Substitutions in an antibody Fv against an Aeromonas VCBS domain-containing protein

The target was a VCBS domain-containing protein from Aeromonas, possibly a single domain of it: EAKFVAGAGTPSAGALGSLTITEGGAWTYNVANGDVQYLGKGETKVETFVVKSLDGTEHTVTITITGVNDGAEISGADTGAV

The starting Fv, numbered sequentially along each chain (H: heavy, L: light, target residues unprefixed), was: VH: QVQLVQSGAEVKKPGSSVKVSCKASGYTLTNYAIHWVRQAPGQGLEWIGYIFPLKDNTEYNQKFKDKATITADESTNTAYMELSSLRSEDTAVYYCAREARALEYWGQGTLVTVSS VL: DIQMTQSPSTLSASVGDRVTITCSASSSISLLHWYQQKPGKAPKLLIYTTSNLESGVPARFSGSGSGTEFTLTISSLQPDDFATYYCHQDVNGRTTFGQGTKVEVK

Computed backbone of the complex, before any changes:
């Protein structure tokens, strides 16, 4: 039984990437490597994405990006499930 | 060092417009959302909207959709907010603020006074 | 839109007191931020994403909460901490501030 409205989550202000979710609640975050290269070492960017279950309940996925010497690192996974 | 420096205070008549600038230094404006927030005398903080130049994205608080216009000039690293059809209720300090994790850097504020 | 209500609106305290400020959301939110503002100055970020201390902010400040209830705590109030505090949420691309809590000398 499908649990989520599949597709793109609604991004926070200034989000560099995008998040998509399947009917089953599996999500994937994508960001162009070039878009995150400007982050200085230790600089933190926080992005949120709101997705909806079929009953209209909202769920938020939080993505944290931290600058490192060779670009940026995402804290936690860049995939997951709600 | 990241800084947001805003244009100076303005005294305006009702019905006129004002354009407030927010010049960024120490980073590239294109890469971050810039928010505008106002504070009427003795009151709390009220969000107006933001611009994110990298994705060409602008959003407004519904209350301000017909009042404020937010733009950016990437060549001068400067964001702007124009307020139209000014009324006495628009008297406030207007701030710009940069978002990466929250609103971590703020401009010094621009007092706009609307009086006859 | 999600409404943010801070309590108390005004708090009288003495140096050394433990101060707790509450921010209540009209519906469940995943995170929020805290700011300090002194008269004539721009707000200053204290806590981002519920519990992360901004660089340069003293360790006596902490944040916690989930769902609809969030708190800012000052473990031992210092003279520099008399100010107004605001909570802030920005999920769904919509930004909402609480009405503020003024912490003043008892």
């Amino acid at each position: 039984e499908a649990k989520f409205v599949a597709g793109a989550g609604t991004p926070s202000a200034g989000a560099l990437g995008s998040l998509t979710i399947t009917e089953g609640g599996a999500w994937t975050y994508n960001v162009a490597n070039g878009d995150v290269q400007y982050l200085g070492k230790g600089e933190t960017k926080v992005e949120t994405f709101v997705v909806k279950s079929l009953d209209g309940t909202e769920h938020t996925v939080t993505i944290t990006i931290t600058g490192v010497n060779d670009g940026a690192e995402i804290s936690g996974a860049d995939t997951g499930a709600v | 060092q990241v800084q947001l420096v805003q244009s100076g205070a303005e005294v305006k008549k009702p019905g006129s417009s004002v354009k407030v600038s927010c010049k960024a230094s120490g980073y590239t404006l294109t890469n971050y959302a810039i928010h505008w927030v106002r504070q009427a005398p003795g009151q709390g903080l009220e969000w107006i909207g933001y611009i994110f130049p990298l994705k060409d994205n602008t959003e407004y608080n519904q209350k301000f959709k017909d009042k404020a216009t937010i733009t950016a000039d990437e060549s001068t690293n400067t964001a702007y907010m124009e307020l139209s059809s000014l009324r006495s209720e628009d008297t406030a300090v207007y701030y710009c603020a940069r978002e990466a994790r929250a609103l971590e850097y703020w401009g010094q504020g621009t007092l706009v006074t609307v009086s006859s | 839109d999600i409404q943010m209500t801070q309590s108390p609106s005004t708090l009288s305290a003495s140096v050394g007191d433990r101060v707790t400020i509450t921010c209540s959301a009209s519906s469940s939110i995943s995170l929020l931020h805290w700011y300090q503002q002194k008269p004539g100055k721009a707000p200053k970020l204290l806590i981002y994403t519920t519990s992360n201390l901004e660089s340069g902010v003293p360790a006596r400040f902490s944040g916690s909460g989930s769902g609809t209830e969030f708190t800012l705590t000052i473990s031992s109030l210092q003279p520099d901490d008399f100010a107004t505090y605001y909570c802030h949420q920005d999920v769904n691309g919509r930004t909402t501030f609480g009405q503020g809590t003024k912490v003043e000398v008892k």

Every structure and outcome here was predicted, and none rests on a binding measurement.

The first candidate combined H:Leu54His with H:Arg101Val. The leucine, in CDR-H2, had only grazed Leu16, while the arginine, in CDR-H3, lay against Thr44 and Val46. Predicted affinity fell sharply. No reliable pose emerged, so contacts could not show which substitution was responsible.

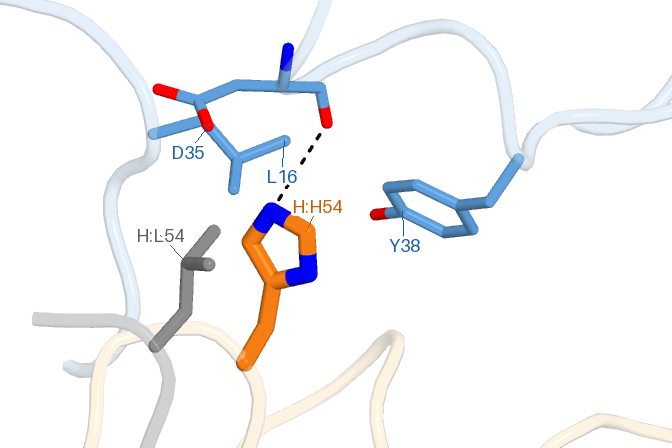
H:Leu54His near Leu16, Asp35 and Tyr38, with the old side chain gray, the new one orange and target residues blue. Throughout, dashed lines are the polar contacts of just the one model drawn; the text follows the consensus of the predictions, so the two can differ.

Next came H:Asn31His, H:Lys55Arg and L:Asn92Met. H:Asn31 in CDR-H1 had rested on Tyr38 and hydrogen-bonded to it through the backbone. H:Lys55 had touched Leu16, bonded to its backbone and formed a salt bridge with Asp35. L:Asn92 in CDR-L3 had met Val50 and hydrogen-bonded to Glu58. This was a better predicted binder than the start and became the incumbent. The new heavy-chain residues kept those polar bonds, the methionine gave up Glu58 and lay against Thr10 and Val50, and L:Ser30 gained a hydrogen bond to Thr60. Broader nonpolar contact from the methionine may have helped, though no substitution was tested alone.

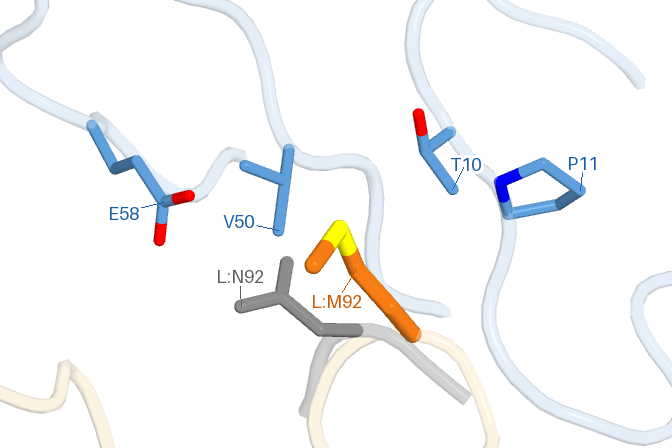
L:Asn92Met with Thr10, Pro11, Val50 and Glu58.

H:Phe52Met, H:Ala100Val and L:Ser30Ala altered a ring lying on Gly14 and Ala15, an alanine paired backbone to backbone with Val46, and the serine bonded to Thr60. The set was predicted to be harmful. Methionine reached only Gly14, the Val46 and Thr60 bonds disappeared, and polar links to Tyr38 and Glu43 were lost elsewhere. A branched valine may have fitted poorly where the backbones approached each other.

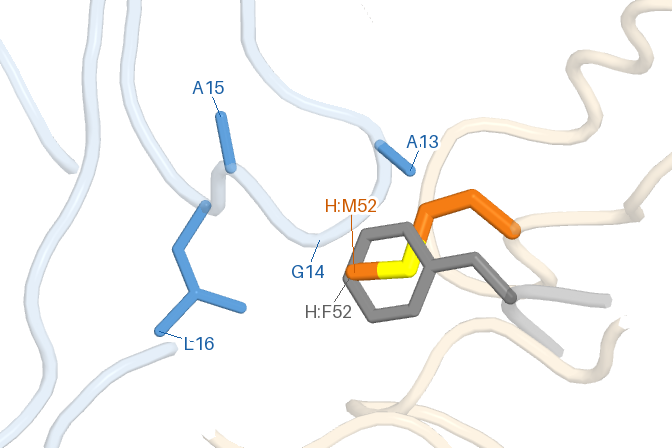
H:Phe52Met beside the target loop from Ala13 to Leu16.

Another candidate paired H:His35Leu, at a residue in faint contact with Ala13, with H:Phe52His, at the ring over Gly14 and Ala15. It was a much poorer predicted binder and could not be placed with confidence. A smaller, more polar ring might have covered the loop less well, or H:His35 might have supported the neighboring binder loops.

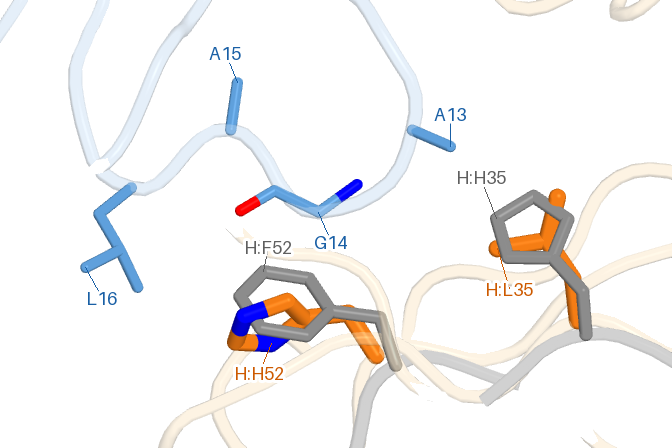
H:Phe52His and H:His35Leu with Ala13, Gly14, Ala15 and Leu16.

H:Phe52Tyr, H:Arg101Ile and L:Ser30Lys changed the same ring, the arginine resting on Val46 and the serine at Thr60. A large drop in predicted affinity followed. With no dependable pose, the cause remained open, and crowding by the added tyrosine hydroxyl was only one possibility.

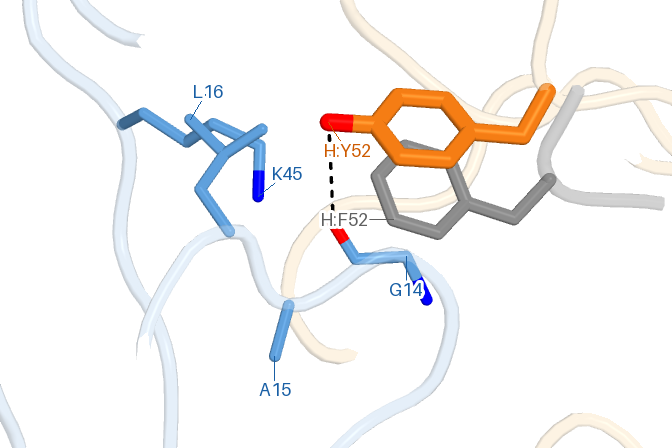
H:Phe52Tyr with Gly14, Ala15, Leu16 and Lys45.

Within CDR-H2, H:Leu54Phe was joined by H:Asn57Arg. The leucine had skimmed Leu16 and Asp35, and the asparagine had no lasting partner on the target. Predicted affinity rose, and both substitutions were carried forward. Phenylalanine settled against Leu16 and Asp35, while arginine lay along Pro11 and Ala13 and hydrogen-bonded to the backbone of Ser12, Ala13 and Ala15. H:Arg55 also gained packing against Leu16, although H:Phe52 lost Ala15. A loop of small residues leaves its carbonyls accessible, which probably suited arginine's long reach and multiple donors, but the larger residue at H:54 may have contributed too.

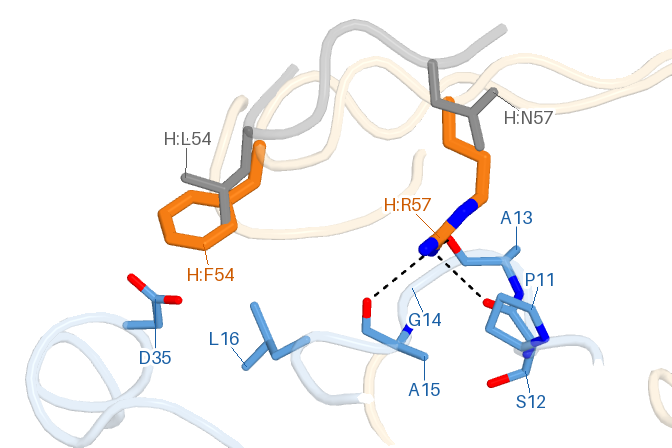
H:Asn57Arg and H:Leu54Phe with the Pro11 to Leu16 loop and Asp35.

H:Phe52Pro, H:Arg55Tyr and H:Arg101Tyr were then tried together. In the incumbent, the phenylalanine covered Ala13, Gly14 and Leu16, H:Arg55 held Leu16 and Asp35, and H:Arg101 touched Val46. The combination was predicted to be very harmful, and it yielded no trustworthy complex. Proline could have distorted CDR-H2, and tyrosine lacked the charge for a salt bridge to Asp35, but these explanations came from chemistry alone.

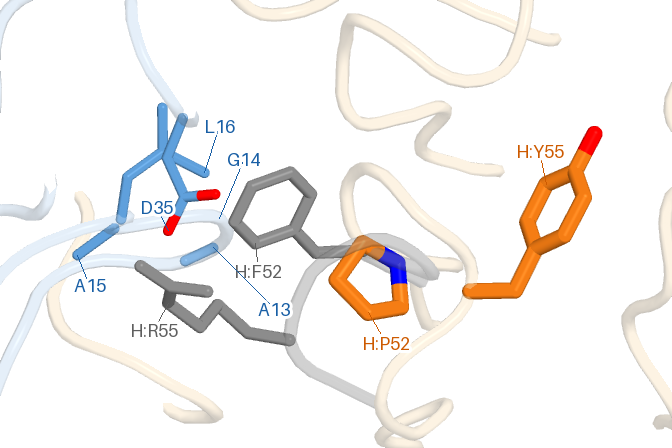
H:Phe52Pro and H:Arg55Tyr near Ala13 to Leu16 and Asp35.

H:Phe54Lys replaced the ring against Leu16 and Asp35, and L:Leu31Phe replaced a CDR-L1 leucine against Thr62. The pair was predicted to be helpful and gave the new incumbent. Lysine preserved the packing and added a salt bridge to Asp35, the phenylalanine spanned Thr48 and Thr62, and L:Thr49 came into contact with Val46. Lysine plausibly offered both a hydrocarbon stem for Leu16 and a charge for Asp35, while the light-chain ring covered more of the strand surface. Their shares of the gain could not be separated.

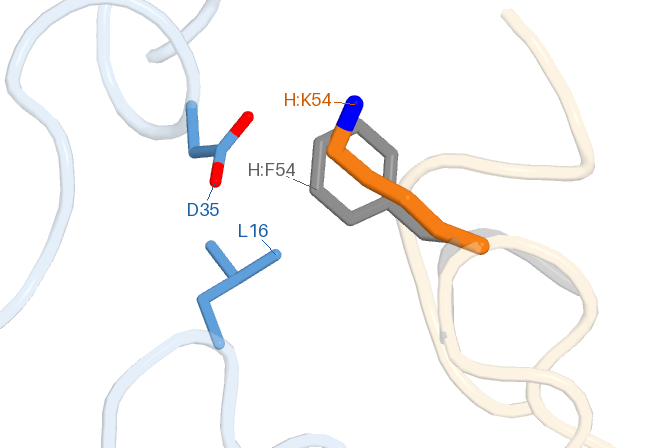
H:Phe54Lys with Leu16 and Asp35.

The next candidate carried H:Tyr32Arg and H:Arg57Ile. The tyrosine had lain against Tyr38 and Glu43, hydrogen-bonding to the latter, and the arginine had run along the loop from Pro11 to Ala15. Predicted affinity fell steeply. The binder shifted, with H:Arg32 touching only Tyr38 and isoleucine finding no stable contact, and H:Arg55 lost its salt bridge. Isoleucine's side chain cannot donate hydrogen bonds, so releasing the loop and the tyrosine's hold on Glu43 together probably unseated the interface.

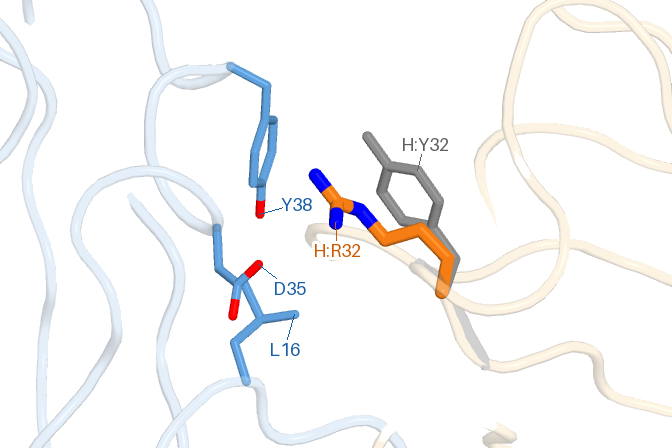
H:Tyr32Arg with Leu16, Asp35 and Tyr38, the old binder superimposed on the new pose.

H:Arg101Gln, L:Ser30Gly and L:Arg94Gln involved residues that had, respectively, leaned on Thr44, brushed Thr60 and formed a salt bridge with Glu58. The result was a far poorer predicted binder. H:Gln101 hydrogen-bonded to Thr44 and touched Val46, but both light-chain positions disengaged, and the H:Tyr32 bond to Glu43 and L:Thr49 contact with Val46 were lost. These scattered losses apparently outweighed the local gain.

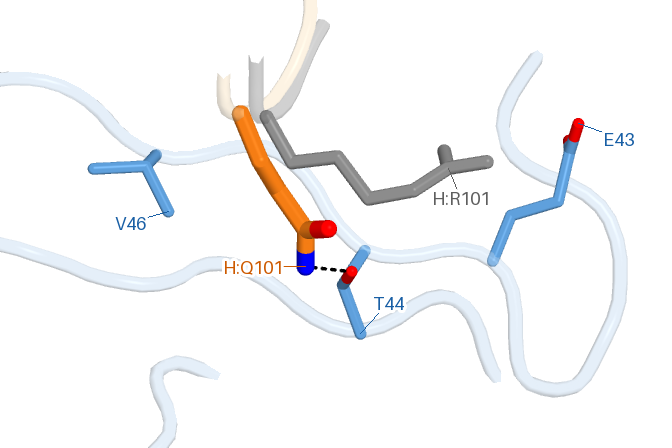
H:Arg101Gln with Glu43, Thr44 and Val46.

H:Tyr32Trp and L:Phe31Asp exchanged the tyrosine at Tyr38 and Glu43 and the phenylalanine across Thr48 and Thr62. Relative to the incumbent, predicted affinity fell. Tryptophan spread over Tyr38, Leu39, Glu43 and Lys45 without bonding to Glu43, and aspartate hydrogen-bonded to Thr62 but left Thr48. New bonds from CDR-H3 to the target backbone seemingly did not repay the loss of the tyrosine hydroxyl, the light-chain ring or both.

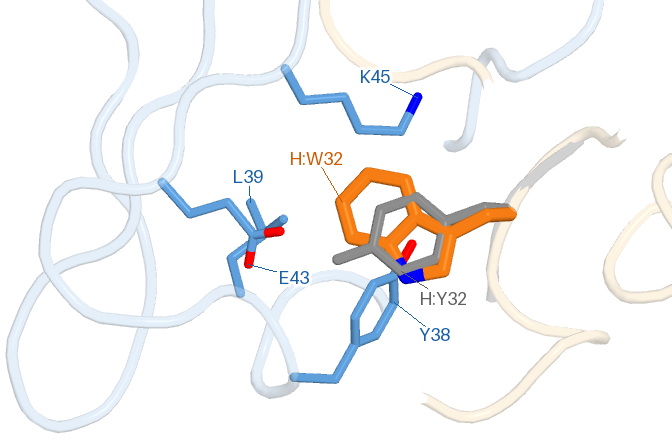
H:Tyr32Trp among Tyr38, Leu39, Glu43 and Lys45.

H:Tyr32Ala changed that tyrosine again, alongside H:Tyr50Phe at a ring on Ala13 and L:Ser30Tyr at the marginal Thr60 contact. Together they were predicted to be strongly harmful. Phenylalanine retained Ala13 and the new tyrosine rested on Thr60, but alanine no longer reached the target, and the neighboring H:His31 lost its backbone bond to Tyr38. Removal of the H:32 ring seemed the likeliest cause, though it was not isolated.

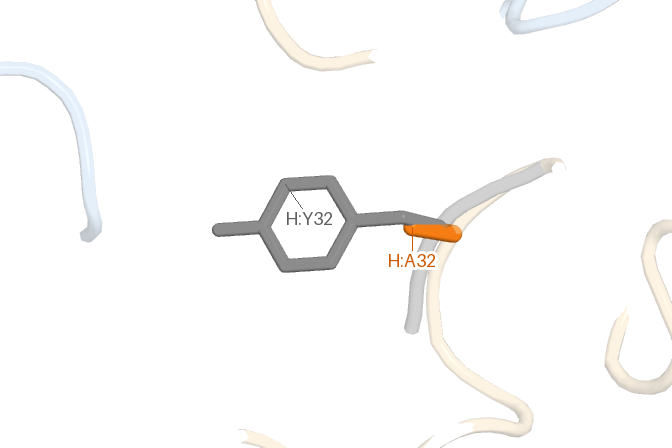
H:Tyr32Ala, with the old binder overlaid on the new pose.

In H:Tyr50Ile, H:Ala100Asn and L:Val91Trp, the original residues had contacted Ala13, paired with the Val46 backbone, and lightly touched Val50 and Thr60, respectively. Predicted affinity fell far below the incumbent's, and no convincing pose was found. Extra bulk at H:100 or L:91 might have obstructed the approach, but there were no contacts to confirm this.

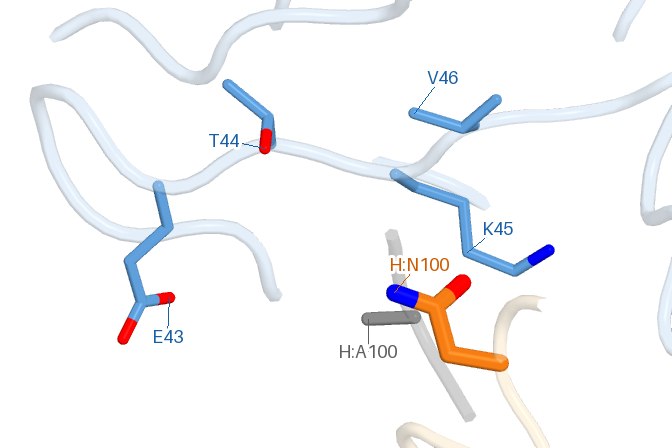
H:Ala100Asn beside the target strand from Glu43 to Val46.

H:Arg98Asn and L:Arg94Tyr replaced arginines salt-bridged to Glu43 and Glu58, respectively. This candidate was a much poorer predicted binder. Neither new residue engaged the target steadily, and CDR-H1 lost its hydrogen bonds to Tyr38 and Glu43 and its H:Ala33 contact with Ala13. Those heavy-chain losses suggested that H:Arg98 had helped hold the surrounding interface in position.

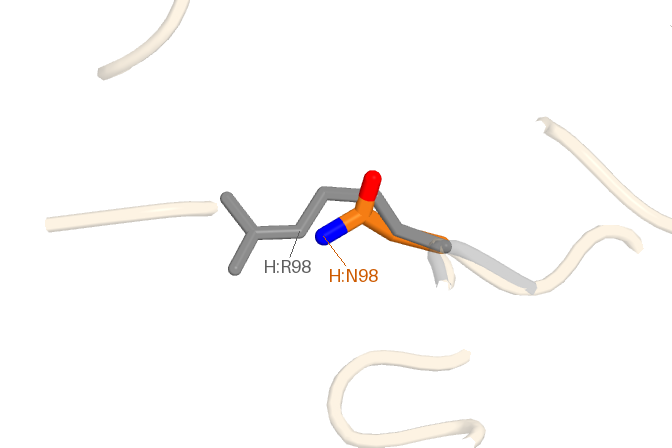
H:Arg98Asn, with the old binder aligned to the new pose.

L:Ser30Asn and L:Arg94Ile changed the serine just within reach of Thr60 and the arginine paired with Glu58. They were predicted to be harmless but brought no clear gain, so the incumbent stayed. Asparagine lay against Thr60 and bonded to its backbone, while isoleucine made no persistent contact. Either the Glu58 salt bridge mattered little or the new bond offset its loss.

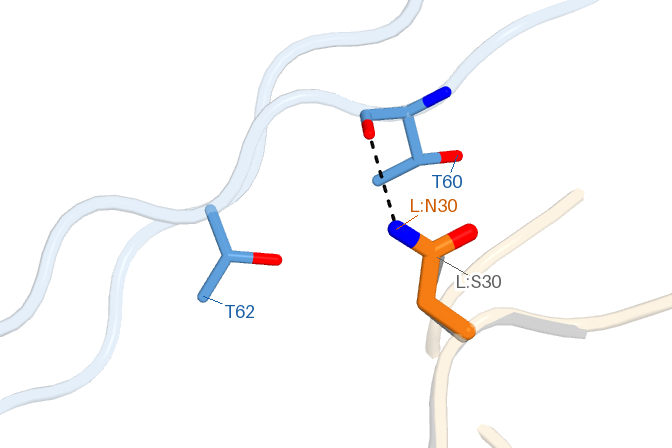
L:Ser30Asn with Thr60 and Thr62.

The best design overall was the eighth candidate, a far better predicted binder than the start, with a confidently modelled interface. It carried H:Asn31His, H:Leu54Lys, H:Lys55Arg, H:Asn57Arg, L:Leu31Phe and L:Asn92Met, although the methionine was no longer among its steady contacts.

Its sequence was: VH: QVQLVQSGAEVKKPGSSVKVSCKASGYTLTHYAIHWVRQAPGQGLEWIGYIFPKRDRTEYNQKFKDKATITADESTNTAYMELSSLRSEDTAVYYCAREARALEYWGQGTLVTVSS VL: DIQMTQSPSTLSASVGDRVTITCSASSSISFLHWYQQKPGKAPKLLIYTTSNLESGVPARFSGSGSGTEFTLTISSLQPDDFATYYCHQDVMGRTTFGQGTKVEVK

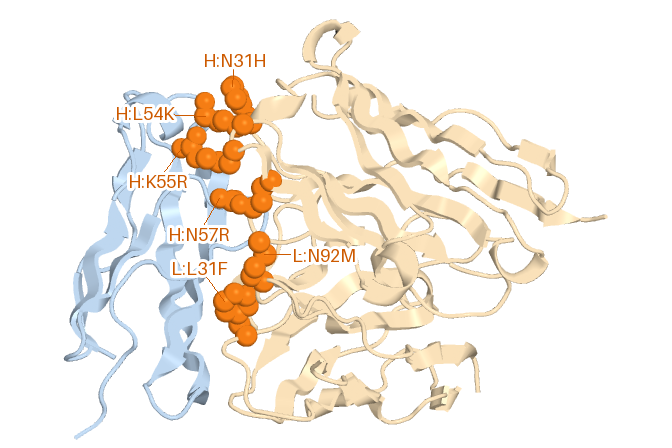
The whole final complex, with the target pale blue, the binder pale orange and side chains that differ from the start as orange spheres.

For this target, the predictions favored a positively charged CDR-H2, with lysine at H:54 and arginine at H:55 meeting Leu16 and Asp35, and arginine at H:57 bonding to the loop backbone around Ala13. They also favored keeping H:Phe52 and an aromatic H:50 against that loop, H:Tyr32 and H:Arg98 on Glu43, the H:31 backbone on Tyr38, and a small H:Ala100 paired with Val46. On the light chain, a phenylalanine at L:31 appeared to suit Thr48 and Thr62, while L:30 and L:94 allowed some variation.

The predictions disfavored candidates that replaced H:Tyr32, H:Phe52 or H:Arg101, enlarged H:Ala100, removed the charge at H:55, H:57 or H:98, or put an acid at L:31. Every candidate combined substitutions, so each of these single-position preferences remained an inference.